Editing a nanobody against a polymerase nucleotidyl transferase domain

The target is a polymerase nucleotidyl transferase domain-containing protein from Thermoproteota, possibly just one domain of it. The site spans helices, strands and loops, and mixes hydrophobic side chains with charged ones.

Target sequence: MEIIKRRKRELRKRVELARGFLQSIYGYLSPMTAIIIGSTARGDFNQWSDIDLVIISDRFPENPIDRFRMVELKILPGIEPIPLRTADLMRLVEKKAPVLEDMVEGIFLVDDLGIRRVLLDRTKKRILDQNSRQ

Starting binder, a nanobody of 118 residues: QVQLQESGGGLVQAGGSLRLSCAASAAPVRFAYMGWYRQAPGKERAAAAAAGRGGLTPAADSVKGRFTISRDNAKNTVYLQMNSLKPEDTAVYYCAAVAIRGAFIEYWGQGTQVTVSS

This is the structural model for those sequences.
Amino acid sequence: MEIIKRRKRELRKRVELARGFLQSIYGYLSPMTAIIIGSTARGDFNQWSDIDLVIISDRFPENPIDRFRMVELKILPGIEPIPLRTADLMRLVEKKAPVLEDMVEGIFLVDDLGIRRVLLDRTKKRILDQNSRQ
Amino acid sequence: QVQLQESGGGLVQAGGSLRLSCAASAAPVRFAYMGWYRQAPGKERAAAAAAGRGGLTPAADSVKGRFTISRDNAKNTVYLQMNSLKPEDTAVYYCAAVAIRGAFIEYWGQGTQVTVSS
């Protein structure tokens, strides 16, 4: 019981850190979708784990390094931003990249772009195709 | 001091292939981003391909599937496989990396020339 309460408190701290970072960038990157993925989302993090934070916005430039420059002054220790444009996400979808399942099961903090529904619809279609043989 | 060292450039005929490598020395630095840029004569440097930390940042792969990037995080090394090369691919190819733990720091290699003859 105490271990579970401590883990929930630690998870809430990580989520609030990510929310604070997002508040500092929302005004110039909105509309956006932001998703915690990885060990924080799974609950198997330790005190040394980074918070992997996918940020999807077409306000990001096409040049990947410039995306980090846009957020560099706001970066909080322990946050690992993963800055994407919607075209990047679509390439991941076309390649059926394993990271898409991490995003579907991630913690969505903001979803202005409706990305959760897009990913779920593609997962639902795959499940329906699998089950159509019954 | 972190240094990025490119290798694998050279002269190749159109239709050929090259594999570029970029190794980061002076461990232990973990990069949020490692990737390739290119600069053709008279043009600005532009992203050619990129990989984020953990493979989660899909920078644009090479146009139309000809370039493939891969990353070995254990060695802090990134590779660019270039197939079906065209004269338009002639450029200096630069390795770049970003570290963001506590501070934002860009690292750039010195560049490696790729020349594609027709």

Every structure and binding outcome here is computed, and nothing has been measured. Numbering runs sequentially along each chain and follows no antibody scheme. All edits are to the binder, whose three binding loops are CDR1, CDR2 and CDR3. Each design is built on and compared with the baseline, the best design so far.

1. How would alanine 50 to isoleucine, valine 98 to glutamate and phenylalanine 104 to tyrosine change the binder's engagement with the target? They greatly weaken predicted engagement. In the baseline, Val98 and Phe104 of CDR3 both rest on target Phe68, while the edited binder has no reliable placement. Burying a glutamate there is a plausible cost, though the three edits cannot be separated.

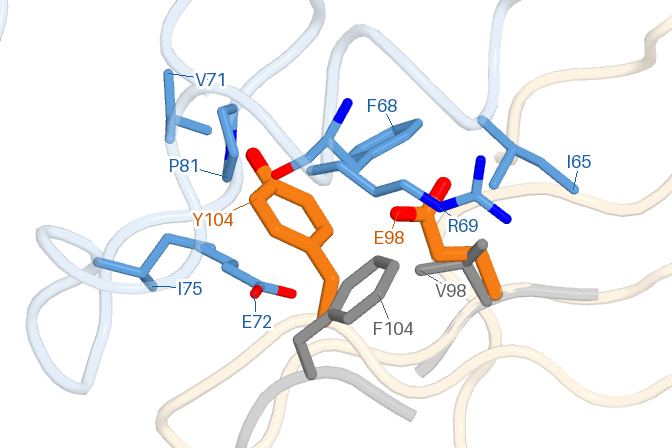
Phenylalanine 104 to tyrosine and valine 98 to glutamate, overlaid on the earlier pose near target Ile65, Phe68 and Glu72, with old side chains gray, new ones orange and target residues blue. The close-ups each come from a single predicted structure, whose polar contacts are dashed; only those that persist from model to model count as bonds in the text.

2. Is alanine 96 to tyrosine better, worse or a tie? Far worse, by prediction. Ala96 of CDR3 only grazes target Ile65, and with tyrosine no dependable binding arrangement emerges. There may be no room for a large ring.

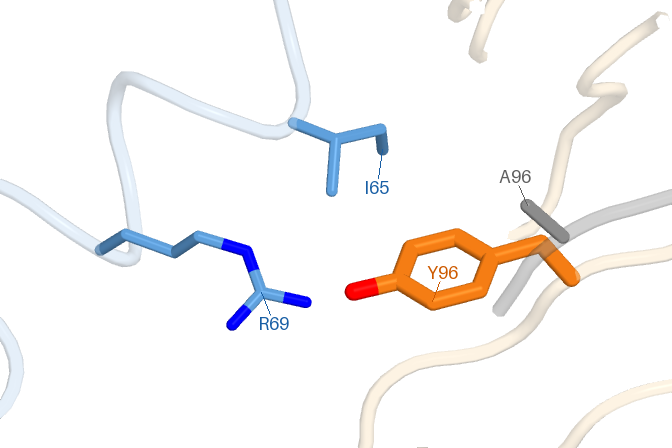
Alanine 96 to tyrosine, beside target Ile65 and Arg69.

3. Does isoleucine 100 to arginine make a stronger or weaker binder? Neither: it is predicted to be about on par, and is not kept. In CDR3, Ile100 lies against target Phe68, Ile75 and Pro81. Arginine retains only Ile75 of these but hydrogen-bonds to the backbone of target Leu76, apparently an even trade.

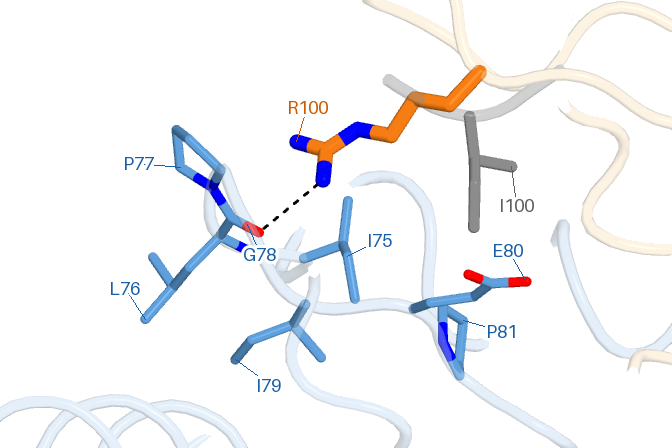
Isoleucine 100 to arginine, with target Ile75 through Pro81.

4. With leucine 56 to tyrosine, does the binder still hold on as well? No, it is expected to hold less well. Leu56 of CDR2 sits against target Ile82 and Val99, whereas the variant's position is uncertain. This nonpolar patch may offer tyrosine's hydroxyl no partner.

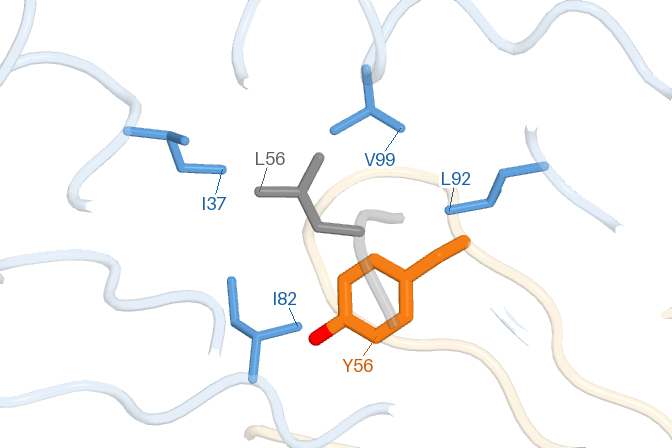
Leucine 56 to tyrosine, overlaid on the earlier pose near target Ile37, Ile82, Leu92 and Val99.

5. What do arginine 30 to glycine, threonine 57 to serine and proline 58 to leucine do to engagement? They weaken it in the prediction. In the baseline, binder Arg30 forms a salt bridge with target Asp50, and binder Pro58 leans on target Asp88. The variant finds no convincing fit. Losing the charge pair or proline's stiffness could each contribute.

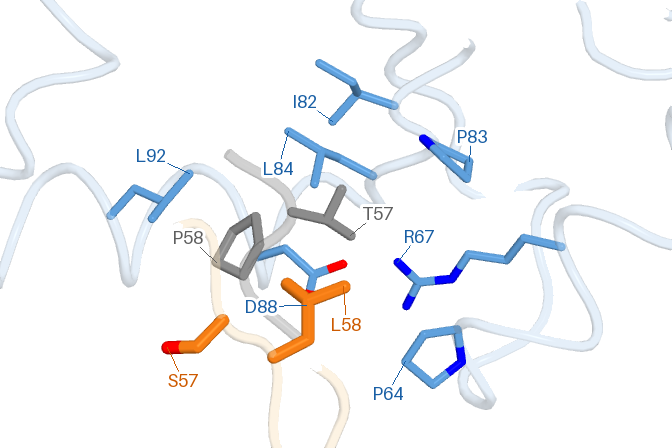
Proline 58 to leucine and threonine 57 to serine, near target Pro64, Leu84 and Asp88.

6. Do threonine 57 to aspartate, alanine 59 to histidine and isoleucine 100 to phenylalanine come out better, worse or tied? Much worse, as computed. Beforehand, binder Thr57 brushes target Leu84, binder Ala59 has no steady partner, and binder Ile100 meets hydrophobic side chains. Afterward the complex is too uncertain to show which edit matters.

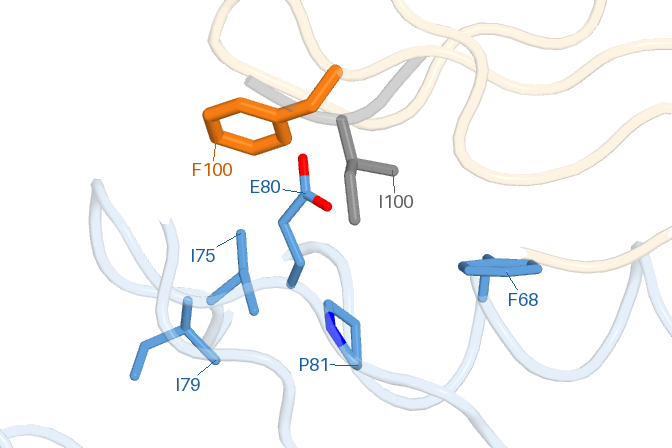
Isoleucine 100 to phenylalanine, near target Phe68, Ile75 and Pro81.

7. Is the binder stronger or weaker with glycine 52 to phenylalanine? Far stronger, by prediction, and this design becomes the baseline. Gly52 of CDR2 makes no consistent contact, but the new ring reaches target Phe68, Ile82, Pro83 and Leu84. It probably fills a hydrophobic gap between helix and strand, shielding that surface from water. Binder Ala47 also gains target Pro64, while binder Ile100 leaves target Phe68.

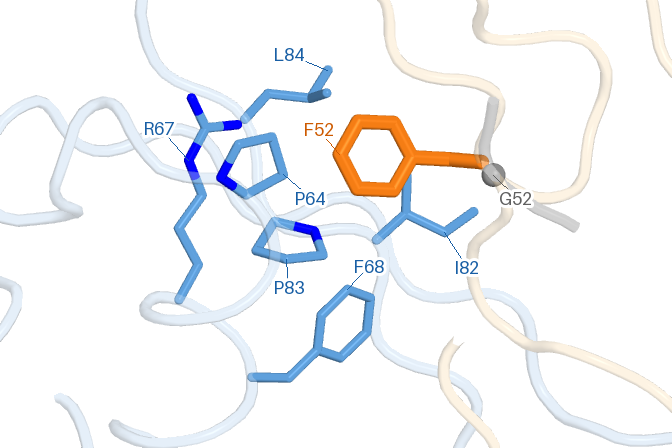
Glycine 52 to phenylalanine, with target Phe68, Ile82, Pro83 and Leu84.

8. Does the binder hold on as well after leucine 56 to phenylalanine? Yes, and it is predicted to hold better, so Phe56 joins Phe52 in the baseline. Leucine by now touches target Ile82, Leu84, Leu92 and Val99. Phenylalanine keeps these and extends to target Ile37, Val54 and Met103, while binder Arg101 gains a salt bridge to target Glu80. The contrast with tyrosine, tried on an earlier baseline, suggests that this pocket welcomes bulk if it is nonpolar.

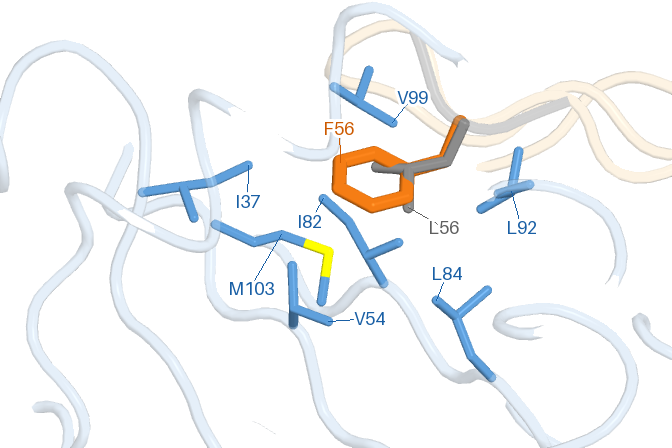
Leucine 56 to phenylalanine, among target Ile37, Val54, Ile82 and Met103.

9. How does engagement respond to glycine 55 to valine, alanine 96 to glycine and valine 98 to alanine? Modelled engagement falls sharply. Binder Val98 covers target Ile65 and Phe68 in the baseline, where the other two positions make only glancing contact. The variant cannot be placed with confidence. Lost packing, or altered loop shapes from removing one glycine and adding another, could be responsible.

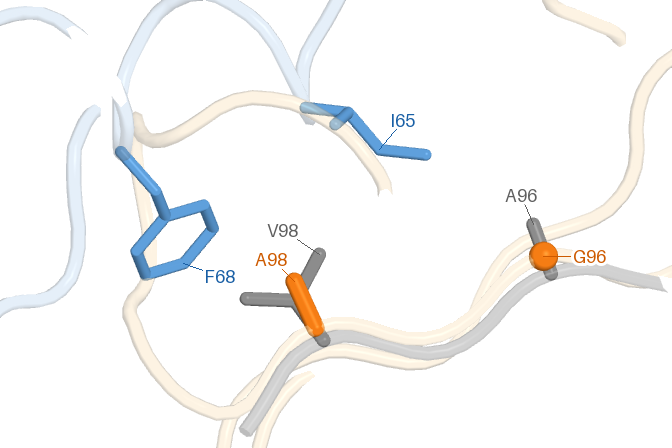
Valine 98 to alanine and alanine 96 to glycine, overlaid on the earlier pose by target Ile65 and Phe68.

10. Is the combination of tyrosine 33 to aspartate, phenylalanine 56 to tyrosine and arginine 101 to proline better, worse or a tie? The prediction is far worse. In the baseline, binder Tyr33 covers target Pro64, Ile65 and Phe68, binder Phe56 fills its pocket, and binder Arg101 pairs with target Asp50 and Glu80. No trustworthy arrangement remains, perhaps because polar groups enter two hydrophobic patches as a positive charge disappears.

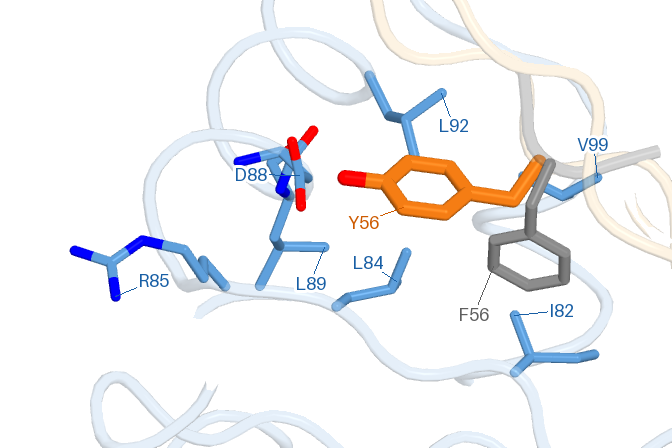
Phenylalanine 56 to tyrosine, overlaid on the earlier pose near target Ile82, Leu84, Leu92 and Val99.

11. Does proline 58 to tyrosine give a stronger or weaker binder? Neither: predicted binding is about level, and the baseline stays. The CDR2 residue switches from target Asp88 to target Glu62 and Pro64, hydrogen-bonding to the glutamate. That gain may be offset as binder Thr57 loses its hydrogen bonds to target Lys95, and binder Arg101 its bridge to target Glu80.

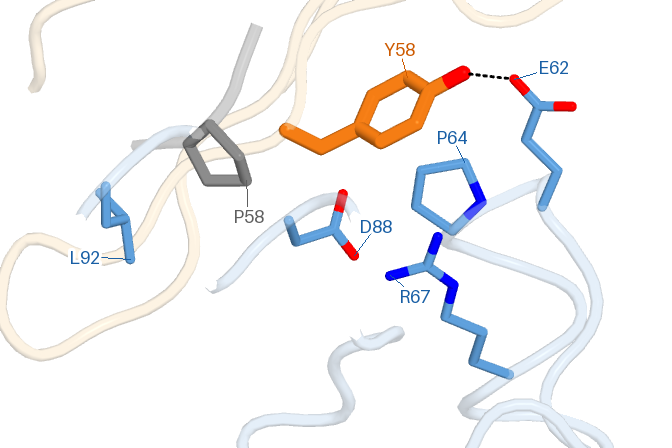
Proline 58 to tyrosine, with target Glu62, Pro64 and Asp88.

12. Is the hold as good with alanine 32 to serine, tyrosine 33 to methionine and phenylalanine 56 to isoleucine? Yes, about as good in the prediction, though the edits are not adopted. In CDR1, Ser32 adds a hydrogen bond to target Glu80, and Met33 covers the same residues as tyrosine. Binder Ile56 reaches less of the pocket, so gains and losses may cancel.

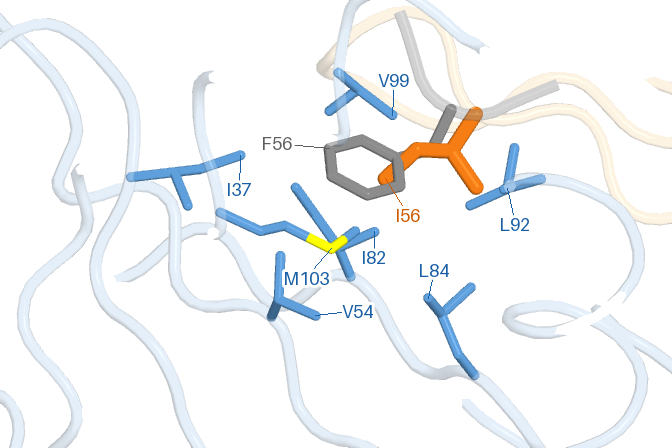
Phenylalanine 56 to isoleucine, among target Ile82, Leu84, Val99 and Met103.

13. How would glycine 54 to serine, phenylalanine 56 to lysine and threonine 57 to arginine alter engagement? They are predicted to weaken it severely. No clear binding position survives. In the baseline arrangement, lysine would carry a charge into the hydrophobic pocket, and arginine would face target Lys95, the threonine's hydrogen-bond partner. Either could be costly.

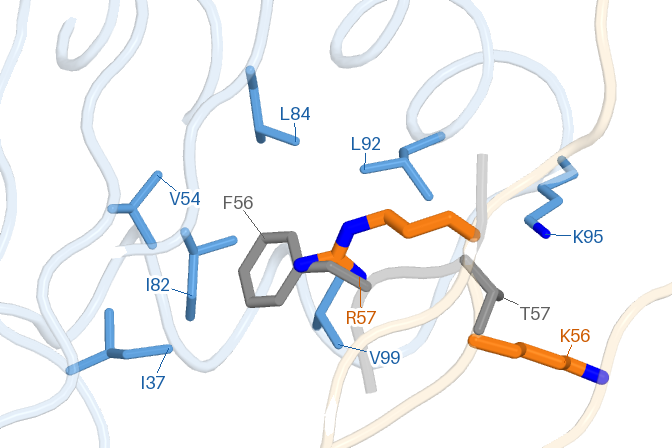
Phenylalanine 56 to lysine and threonine 57 to arginine, overlaid on the earlier pose near target Ile82, Leu92 and Lys95.

14. On the present baseline, is isoleucine 100 to arginine better, worse or a tie? A computed tie, so isoleucine stays. Arginine trades contact with target Pro81 for Ile75, hydrogen-bonds to the target backbone at Leu76 and Ile79, and pairs with target Glu80. Binder Arg101 meanwhile loses its salt bridges, which may cancel the benefit.

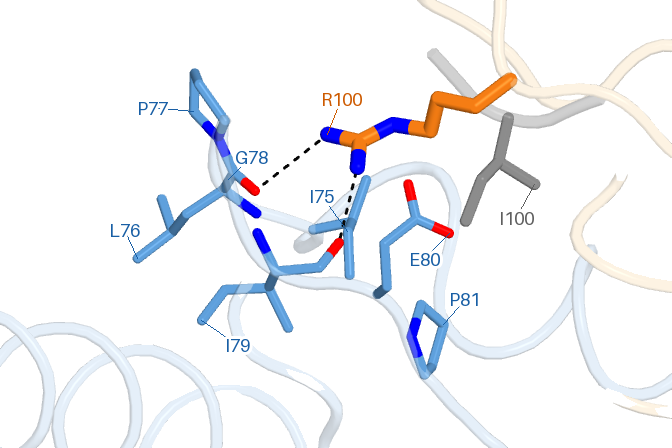
Isoleucine 100 to arginine, beside target Ile75, Leu76, Ile79 and Glu80.

15. Does tyrosine 33 to glutamate leave the binder stronger or weaker? Much weaker, as modelled. The binder adopts a different pose, with Glu33 against target Lys8 instead of Pro64, Ile65 and Phe68. As a lone edit, it suggests that this hydrophobic patch rejects a negative charge, consistent with the designs carrying aspartate and methionine here.

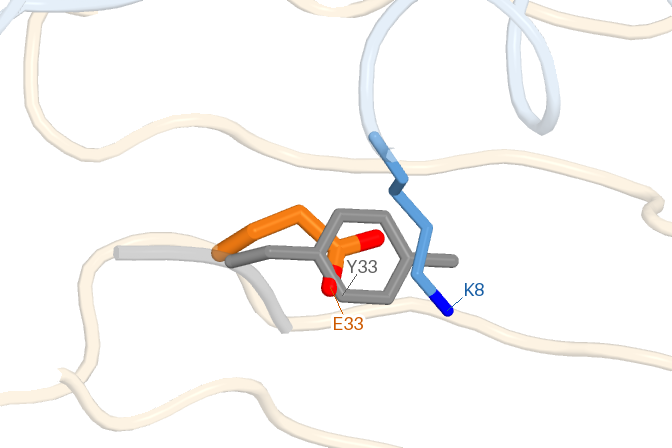
Tyrosine 33 to glutamate near target Lys8, with the old binder overlaid on the new pose.

16. With alanine 32 to serine, proline 58 to tyrosine and isoleucine 100 to arginine, does the binder hold on as well? Yes, it is expected to hold even better, and all three edits enter the baseline. Each adds hydrogen bonding where there was only packing: binder Ser32 to target Glu80, binder Tyr58 to target Glu62, and binder Arg100 to the target backbone at Leu76 and Ile79. Each has previously appeared in a tie, so the credit belongs to the combination.

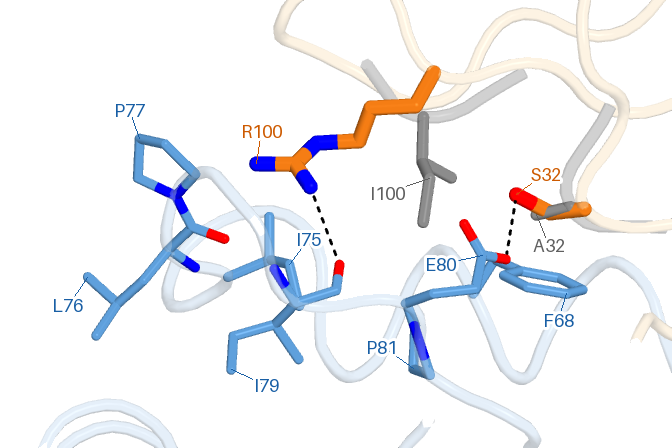
Isoleucine 100 to arginine and alanine 32 to serine, with target Phe68, Leu76, Ile79 and Glu80.

17. What happens to engagement with tyrosine 33 to tryptophan, phenylalanine 52 to isoleucine and phenylalanine 104 to tyrosine? Predicted engagement drops steeply. Binder Trp33 and Tyr104 keep most of the earlier packing, but binder Ile52 merely skims target Ile82 and Leu84. Binder Tyr58 also loses target Glu62. Reopening the gap that the ring filled is a likely cause, though no edit is tested alone.

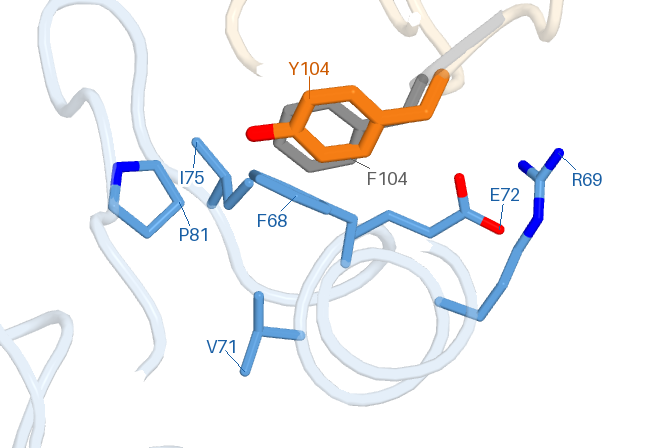
Phenylalanine 104 to tyrosine, near target Phe68, Arg69, Glu72 and Ile75.

18. Are serine 32 to alanine, phenylalanine 56 to leucine and arginine 100 to isoleucine together better, worse or a tie? Far worse, according to the prediction. Restoring these starting residues removes hydrogen bonds to target Glu80, Leu76 and Ile79, and leaves binder Leu56 touching only target Ile82 and Val99. Binder Arg53 also loses salt bridges to target Asp50 and Glu80. The losses probably add up.

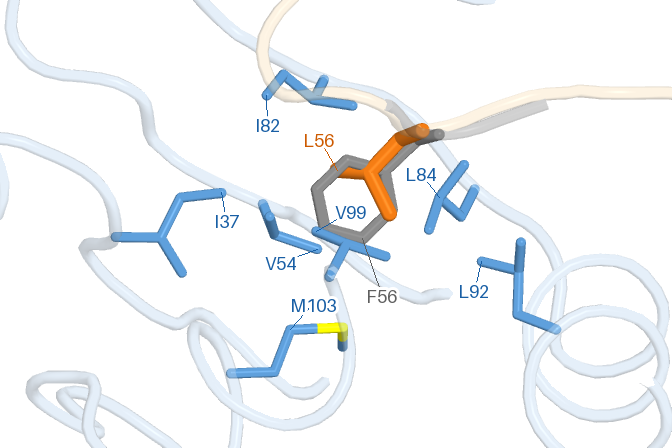
Phenylalanine 56 to leucine, among target Ile37, Val54, Ile82 and Val99.

The best design overall is design 16, which has a confidently modelled interface and is predicted to bind far better than the start. It carries alanine 32 to serine, glycine 52 to phenylalanine, leucine 56 to phenylalanine, proline 58 to tyrosine and isoleucine 100 to arginine.

Final sequence: QVQLQESGGGLVQAGGSLRLSCAASAAPVRFSYMGWYRQAPGKERAAAAAAFRGGFTYAADSVKGRFTISRDNAKNTVYLQMNSLKPEDTAVYYCAAVARRGAFIEYWGQGTQVTVSS

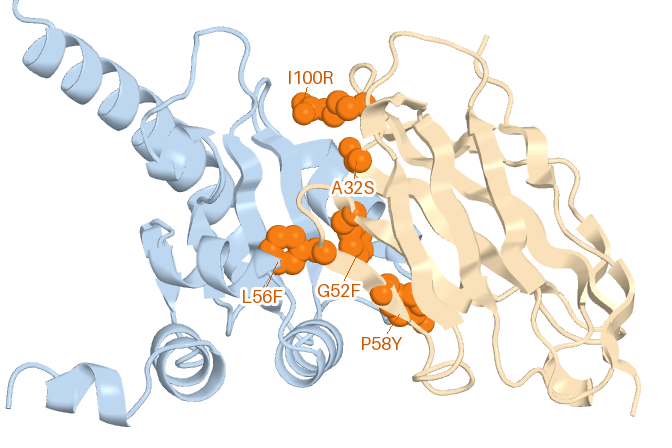
The whole final complex, with the target pale blue, the binder pale orange and side chains that differ from the start as orange spheres.

Against this target, the predictions chiefly favor two nonpolar rings in CDR2, each supported by a single edit. Binder Phe52 spans target Phe68 and the strand from Ile82 to Leu84, while binder Phe56 reaches into the pocket lined by target Ile37, Val54, Leu92, Val99 and Met103. Binder position 33 suits an uncharged side chain that can cover target Pro64, Ile65 and Phe68, such as tyrosine or possibly methionine. The binder's original Tyr37, Val98, Phe104 and Trp108 pack along the same helix.

Around this core, the predictions favor binder Ser32, Tyr58 and Arg100 as a hydrogen-bonding set. Complementary charges remain in place, with binder Arg30 and Arg53 facing the target's acidic cluster of Asp50, Asp52 and Glu80, and binder Glu106 facing target Arg69.

The clearest things to avoid in the binder are glutamate at 33 and tyrosine at 56 or 96. Charge at 56 or 98 and smaller side chains at 52 or 98 also look unfavorable, although those edits were modelled only alongside others.